# Nanobody design against RNA polymerase subunit Rpo11

The target was DNA-directed RNA polymerase subunit Rpo11 from a Thermoprotei archaeon.

Target sequence: MVFEEVEVKVLERTPRTLELEIKGEGHTLCNLLVDFLNRHPDVEYASYTIEHPLIGVPRLFIKTKTQDPLKILFETLDELEEILSKLQEKAEEELAETA

Starting nanobody, numbered sequentially along the chain: QVQLQESGGGLVQAGGSLRLSCAASGNIDGILRTGWYRQAPGKEREFVAGIYRRGNINYADSVKGRFTISRDNAKNTVYLQMNSLKPEDTAVYYCAVLYLDLDRSPLPDYYWGQGTQVTVSS

Structure prediction before any mutation:
Amino acid sequence: MVFEEVEVKVLERTPRTLELEIKGEGHTLCNLLVDFLNRHPDVEYASYTIEHPLIGVPRLFIKTKTQDPLKILFETLDELEEILSKLQEKAEEELAETA
Amino acid sequence: QVQLQESGGGLVQAGGSLRLSCAASGNIDGILRTGWYRQAPGKEREFVAGIYRRGNINYADSVKGRFTISRDNAKNTVYLQMNSLKPEDTAVYYCAVLYLDLDRSPLPDYYWGQGTQVTVSS
Repeated sequence: MVFEEVEVKVLERTPRTLELEIKGEGHTLCNLLVDFLNRHPDVEYASYTIEHPLIGVPRLFIKTKTQDPLKILFETLDELEEILSKLQEKAEEELAETA
Repeated sequence: QVQLQESGGGLVQAGGSLRLSCAASGNIDGILRTGWYRQAPGKEREFVAGIYRRGNINYADSVKGRFTISRDNAKNTVYLQMNSLKPEDTAVYYCAVLYLDLDRSPLPDYYWGQGTQVTVSS
């Protein structure tokens, strides 16, 4: 079995919209990312779709109110990384207390 | 849980200055991002300025060069210095934080202040 590299293709970009195709990425990360994006106060709408269920390639769409959607995407990814780091730290503390 | 307290709004002449404050108290370690937003009557709430936990700063184009966001970590307070104010800046200004409380949820959420009125007269 060969693991496929994550590949990103820009399908459309305007000052307020971004559409990407993300090959090699699964539903779990896309669902989480879309949830965080939709919580962002400057995000009007974010979604992902898989046009061909048998192919399984997600398409991510972001529309923003005022800011560059690519900038918001990178900021959201940085925050996700920080959240996961804090979660790891908390879990390690809890395991140390119960051991 | 975090509490936000906004202050510094008021009435000012065009060309004047105001300084808004957003003081955070309680469990502040969960703050990932602090931002200022504003809403004029009949308009949608819009982004003004934001400061991230790592120190990155963003401004809306309409305020760039006139407004300055800053943070005092010793006081847990984020400021918005508003210079060269215009009547178009008249709005209710809201402080918002993206906040993570791992004791309650593994997912962050946005917490909003009550808003402070800024009115710029000509």

All structures and effects on binding described here were computed predictions rather than measurements.

## 1. Position 29

When introduced into the starting binder, D to R at position 29 had no appreciable effect on predicted binding. The replacement reversed a charge in CDR1, but neither version settled into a reliable position on the target. The starting design remained the current lead.

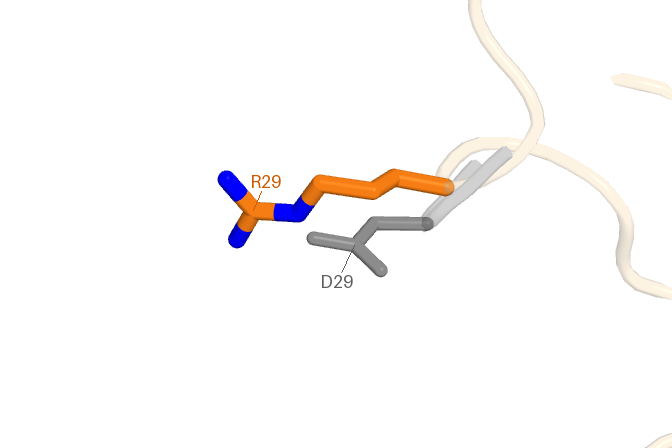
Close-up of D to R at binder position 29, with no target residue near enough to draw; close-ups show old side chains in gray, new ones in orange and target residues in blue. These views use one predicted model apiece and draw its polar contacts as dashes; the text follows the consensus of the predictions, so the two can differ.

## 2. Positions 98 and 106

L to A at position 98 and P to G at position 106 together made a looser predicted binder than the current lead. They removed hydrophobic bulk and a backbone constraint from CDR3, but without a dependable model of either complex, no contact could explain the decline. Both were dropped.

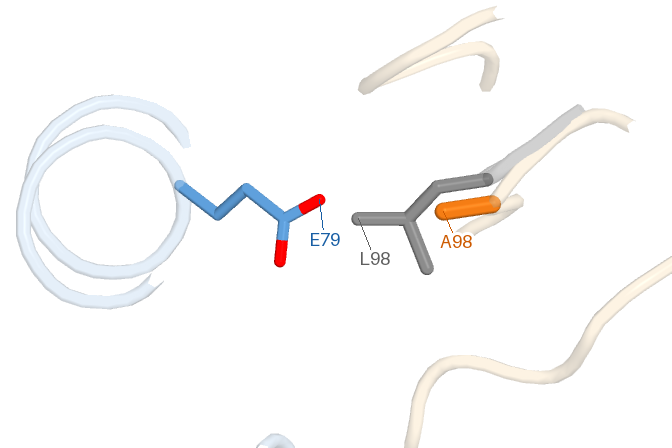
L to A at binder position 98, with target E79.

## 3. Positions 53 and 108

For R to N at position 53 with P to S at position 108, the prediction was worse binding. Small polar residues replaced a charge in CDR2 and a rigid ring in CDR3. The binder's placement remained uncertain, leaving the cause unresolved, and neither was kept.

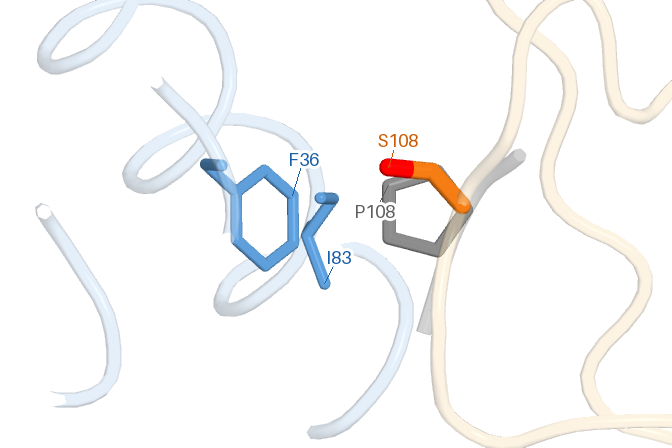
P to S at binder position 108, with target F36 and I83.

## 4. Position 102

Here L to S at position 102 lowered predicted binding. The loss of a hydrophobic CDR3 side chain may have mattered, although there was still no trustworthy interface to examine. The leucine was retained.

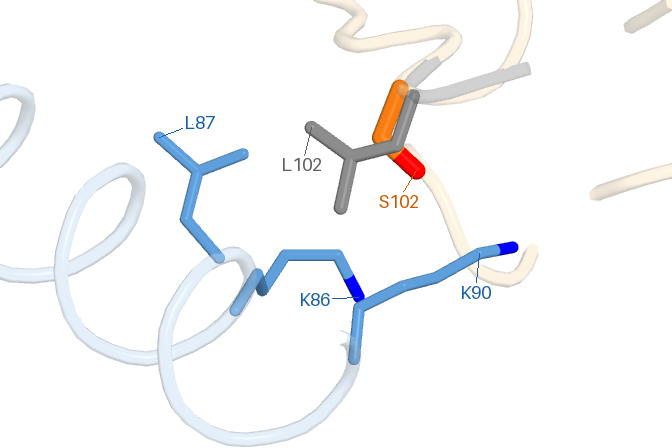
L to S at binder position 102, with target K86, L87 and K90.

## 5. Position 53

R to V at position 53 seemed to help binding in the model. Whereas the arginine version had no reliable placement, the valine in CDR2 packed against target D78, E79 and E82. Exchanging a positive charge for a hydrocarbon beside these acids might appear unpromising, but a compact side chain plausibly fitted against their carbon stems better than a long, flexible one. This design became the current lead.

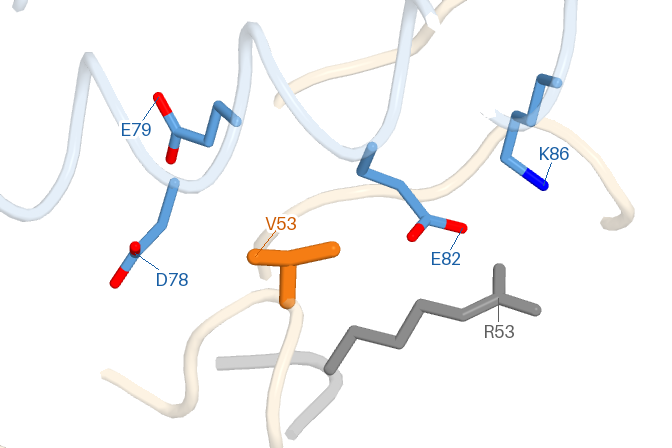
R to V at binder position 53, with target D78, E79, E82 and K86.

## 6. Positions 52 and 107

Placed in the current lead, Y to S at position 52 and L to M at position 107 appeared favorable to predicted binding. In CDR2, the tyrosine had rested on target E75, while the serine made no consistent contact. Binder R33 now packed and formed a salt bridge with E75, giving up a hydrogen bond to target H40.

In CDR3, the flexible methionine kept the leucine's contact with target F36 and also reached D35. Either the room freed near E75 or this broader packing could have contributed. Both replacements were carried forward.

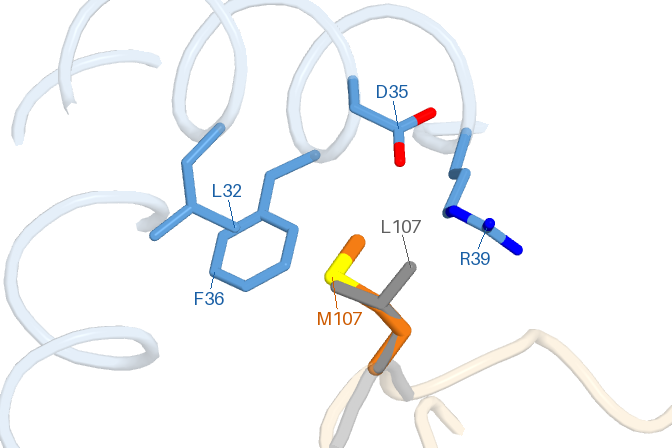
L to M at binder position 107, with target L32, D35, F36 and R39.

## 7. Positions 29 and 33

Introducing D to R at position 29 and R to K at position 33 improved predicted binding. Residue 29 hydrogen-bonded to target K86 through the backbone both before and after. The lysine, also in CDR1, preserved the arginine's salt bridges to target E75 and E79, shifted its packing from E75 to E79, and restored the hydrogen bond to H40.

Elsewhere, binder L32 gained packing on target K86, while binder R54 lost a salt bridge to E82 and binder N58 a hydrogen bond to E75. The contacts suggested that the slimmer lysine suited its site, although its effect was not isolated. Both replacements entered the current lead.

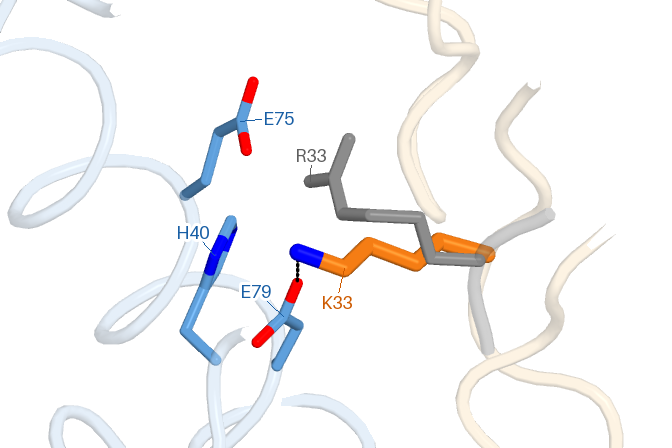
R to K at binder position 33, with target H40, E75 and E79.

## 8. Positions 58 and 100

N to T at position 58 and L to I at position 100 made a tighter predicted binder. The CDR2 asparagine had hydrogen-bonded to target Q67 and K71; threonine kept only the K71 bond but added packing against that lysine. In CDR3, isoleucine remained on target I83 and relinquished the leucine's contact with K86.

Both new residues branch close to the backbone and may have steadied their loops, but the contacts did not clearly explain the gain. This design became the current lead.

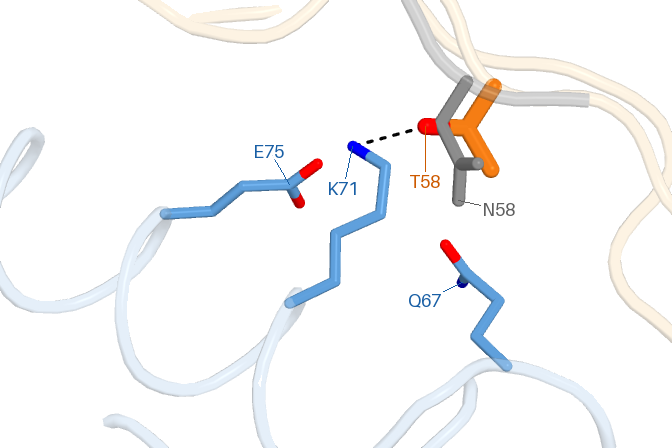
N to T at binder position 58, with target Q67, K71 and E75.

## 9. Positions 33 and 52

For K to R at position 33 with S to Y at position 52, the prediction was far worse binding. Arginine kept the bond to target H40 but exchanged the lysine's hold on E79 for a salt bridge to E75. The serine, which by then packed on E75, gave way to a tyrosine that also hydrogen-bonded to it and reached D78.

Despite these and other new contacts, binder V53 lost its packing on target D78 and E79, and binder R54 its packing on D78. The larger residues may have pushed CDR2 out of position. Both reversions were discarded.

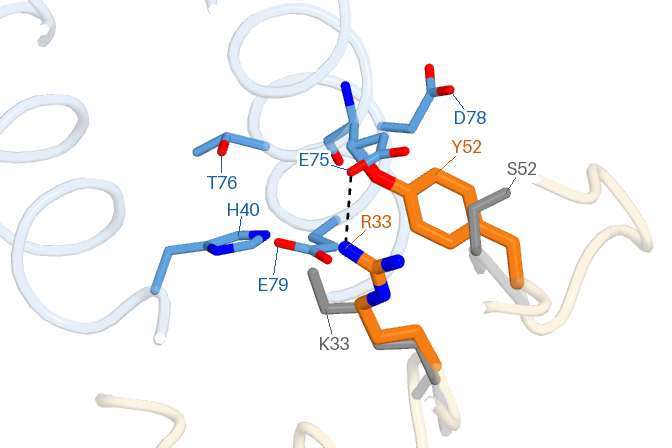
K to R at binder position 33 and S to Y at position 52, with target H40, E75, T76, D78 and E79.

## 10. Position 32

Here L to Y at position 32 sharply lowered predicted binding. The binder's CDR1 leucine had packed on target I83 and K86, whereas tyrosine lay against E82 and I83. Binder K33 gained a salt bridge to E75 and binder P108 reached R39, but the CDR2 packing on D78 and E79 was again lost. The ring was probably too bulky to fit without shifting the binder, and the leucine stayed.

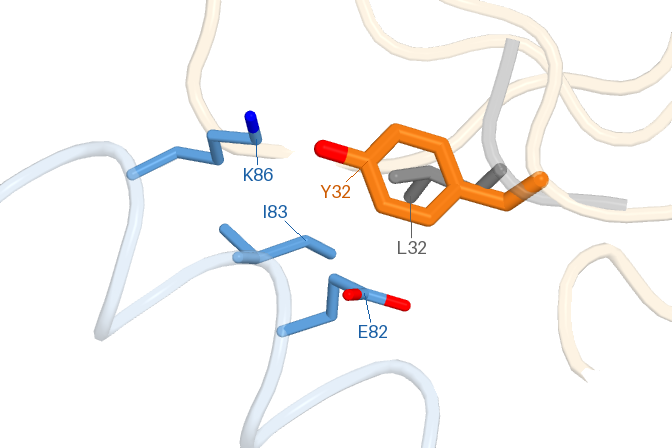
L to Y at binder position 32, with target E82, I83 and K86.

## 11. Positions 29 and 109

R to G at position 29 with D to E at position 109 seemed neutral for predicted binding. The backbone bond from residue 29 to target K86 faded to a marginal contact, as did the salt bridge from CDR3 residue 109 to target R39. Neither interaction appeared essential, and the current lead was unchanged.

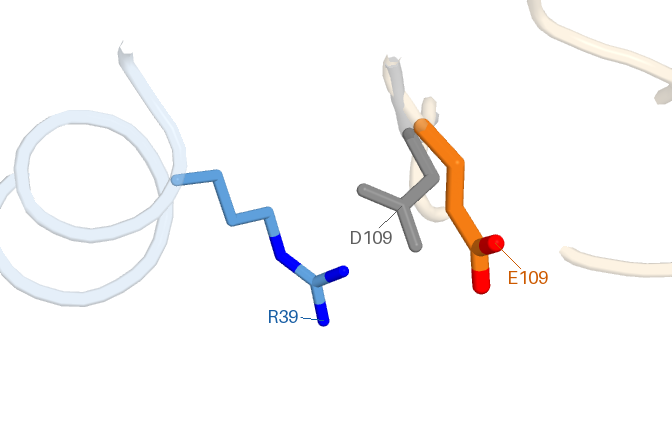
D to E at binder position 109, with target R39.

## 12. Positions 52 and 110

S to D at position 52 and Y to L at position 110 appeared strongly unfavorable to predicted binding. The serine had touched target E75 and the CDR3 tyrosine had lain across R39, H40 and P41; afterward, the binder could no longer be placed reliably. Repulsion between aspartate and E75, loss of the aromatic ring, or both could have been responsible. The pair was rejected.

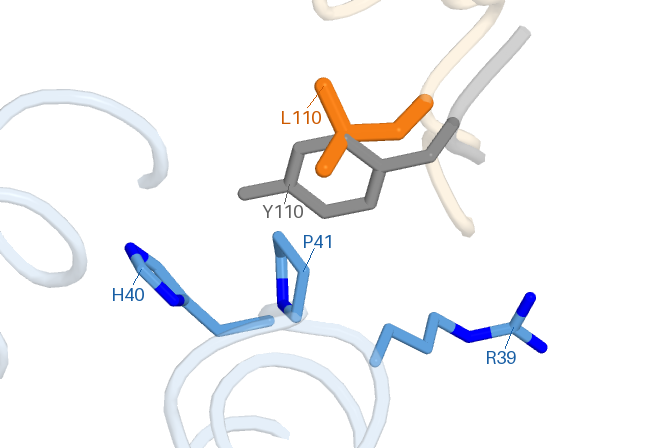
Y to L at binder position 110, with target R39, H40 and P41.

## 13. Positions 33 and 108

Introducing K to R at position 33 and P to G at position 108 greatly impaired predicted binding. Arginine bonded to target H40, E75 and E79 but lacked the lysine's packing on E79. Glycine exchanged the proline's packing on target F36 and I83 for a backbone hydrogen bond to R39.

Binder N56 gained a hydrogen bond to D78, but the CDR2 packing on D78 and E79 disappeared, and binder K64 approached the like-charged target K71. The added polar contacts apparently could not offset the lost fit, and neither replacement was kept.

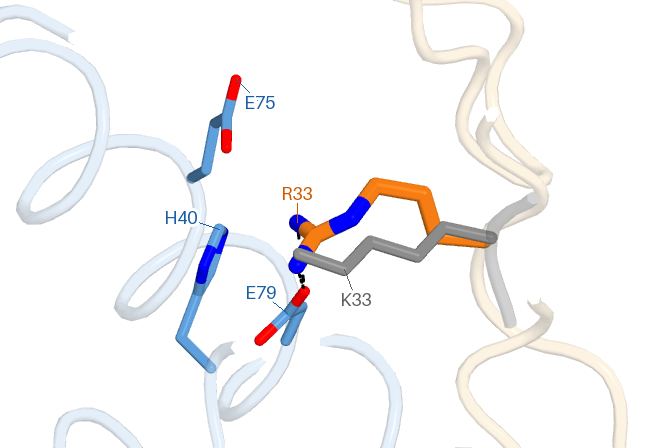
K to R at binder position 33, with target H40, E75 and E79.

## 14. Positions 103 and 107

D to S at position 103 and M to F at position 107 left the binder neither tighter nor looser in the prediction. Serine gave up the aspartate's salt bridge to target K90, and binder L102 also lost contact with K90. Phenylalanine touched only target L32, whereas methionine had by then spanned L32, D35 and F36. These CDR3 positions seemed tolerant, and the current lead stood.

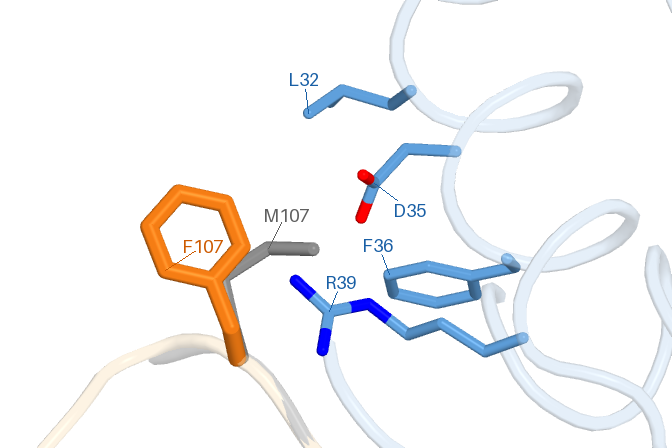
M to F at binder position 107, with target L32, D35, F36 and R39.

## 15. Positions 102 and 103

For L to V at position 102 with D to N at position 103, the prediction was essentially no difference. The shorter valine still packed on target K86 and L87 but no longer reached K90, while asparagine replaced the K90 salt bridge with a hydrogen bond. A firm hold on K90 again seemed dispensable. Neither replacement was adopted.

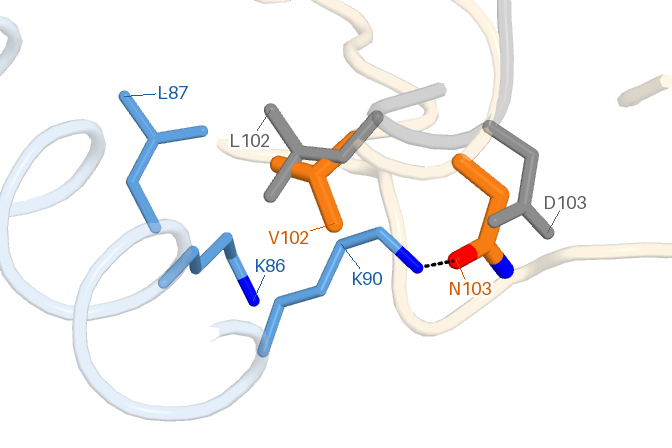
L to V at binder position 102 and D to N at position 103, with target K86, L87 and K90.

## 16. Positions 33 and 54

Here K to G at position 33 and R to H at position 54 lowered predicted binding. Glycine lost the lysine's contacts with target H40 and E79. Histidine only grazed D78 and E82, whereas arginine had packed on D78 and formed salt bridges with D78 and E81. Binder V53 also left D78 and E79, although binder P108 gained a backbone bond to R39. Removing positive charge opposite an acidic surface probably contributed, and both replacements were dropped.

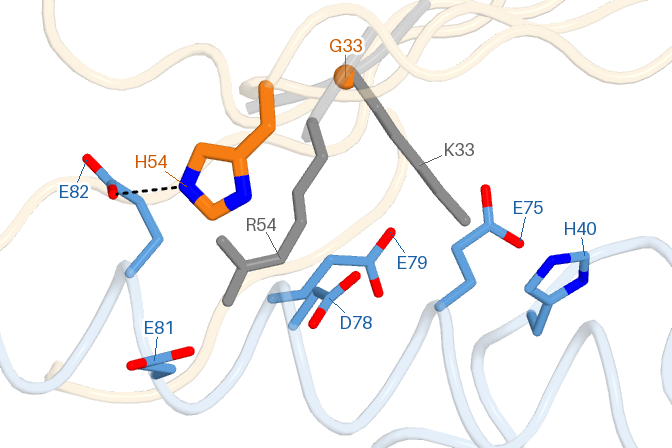
K to G at binder position 33 and R to H at position 54, with target H40, E75, D78, E79, E81 and E82.

## 17. Position 110

Y to H at position 110 seemed to hurt predicted binding severely. Histidine still packed on target P41 and hydrogen-bonded to the backbone of R39, but lost the tyrosine's packing on R39 and H40. Across the interface, CDR2 lost its packing on D78 and E79, despite new salt bridges from binder K33 and R54. Consistent with step 12, the broad tyrosine ring may have helped orient the whole binder, and it was retained.

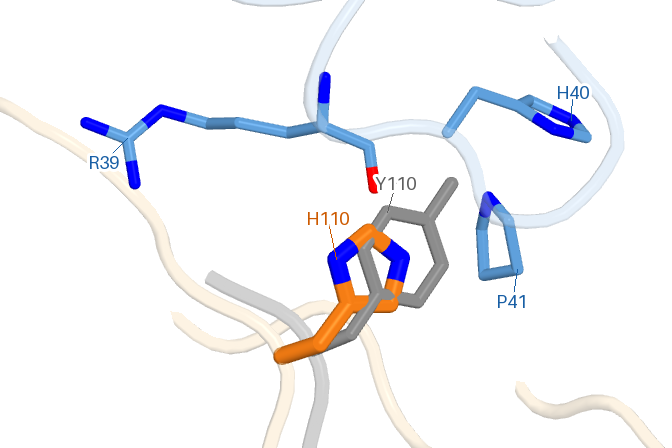
Y to H at binder position 110, with target R39, H40 and P41.

## 18. Positions 100 and 107

I to D at position 100 and M to Y at position 107 appeared highly unfavorable to predicted binding. Isoleucine had packed on target I83 and methionine on target L32, D35 and F36; the variant had no credible placement. Since an aromatic residue at 107 had been tolerated in step 14, a charge facing I83 was the likelier cause, although the tyrosine could not be excluded. Both were discarded.

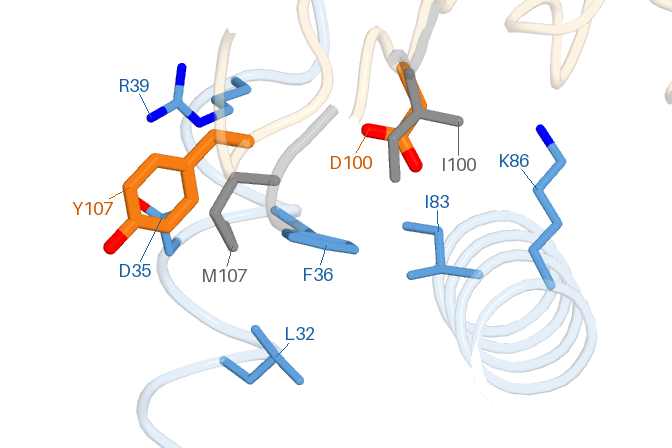
I to D at binder position 100 and M to Y at position 107, with target L32, D35, F36, R39, I83 and K86.

## The final design and the target's preferences

The best design came from step 8 and differed from the start by R29, K33, S52, V53, T58, I100 and M107. Its predicted binding was far better than the starting design's, with moderate confidence in the modelled interface.

Final sequence: QVQLQESGGGLVQAGGSLRLSCAASGNIRGILKTGWYRQAPGKEREFVAGISVRGNITYADSVKGRFTISRDNAKNTVYLQMNSLKPEDTAVYYCAVLYIDLDRSPMPDYYWGQGTQVTVSS

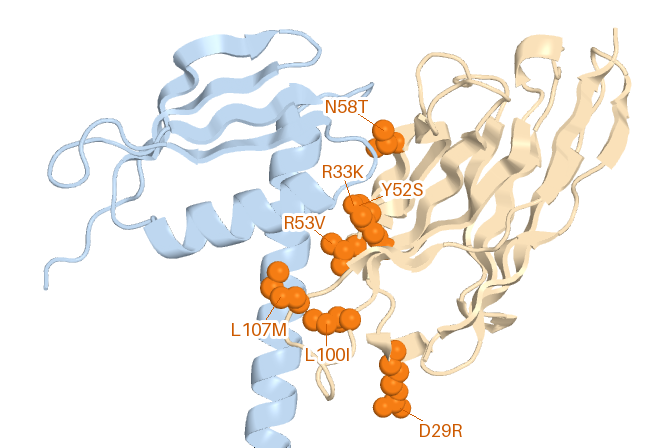
The final complex, with the target in pale blue, the binder in pale orange and side chains that differ from the start as orange spheres.

Along the target's acidic stretch from E75 to E82, the predictions favored close packing flanked by positive charge: a compact valine at binder position 53, lysine at 33, arginine at 54 and a small, uncharged residue at 52. Threonine at 58 met target K71 nearby.

Around target F36, I83 and L87, they favored nonpolar side chains, supplied by binder L32, I100, L102, M107 and P108. Against the target's R39–H40–P41 segment they favored tyrosine at 110, with framework Y37 and W112 also resting on P41. The side chain at 29 and the salt bridges from 103 and 109 appeared to matter less.

The predictions argued most directly against tyrosine at binder position 32 and histidine at 110. Paired replacements also cautioned against acids at 52 or 100, a return to arginine at 33, and removal of P108. Above all, they disfavored changes that disturbed CDR2 packing on target D78 and E79, even when new hydrogen bonds or salt bridges formed in exchange.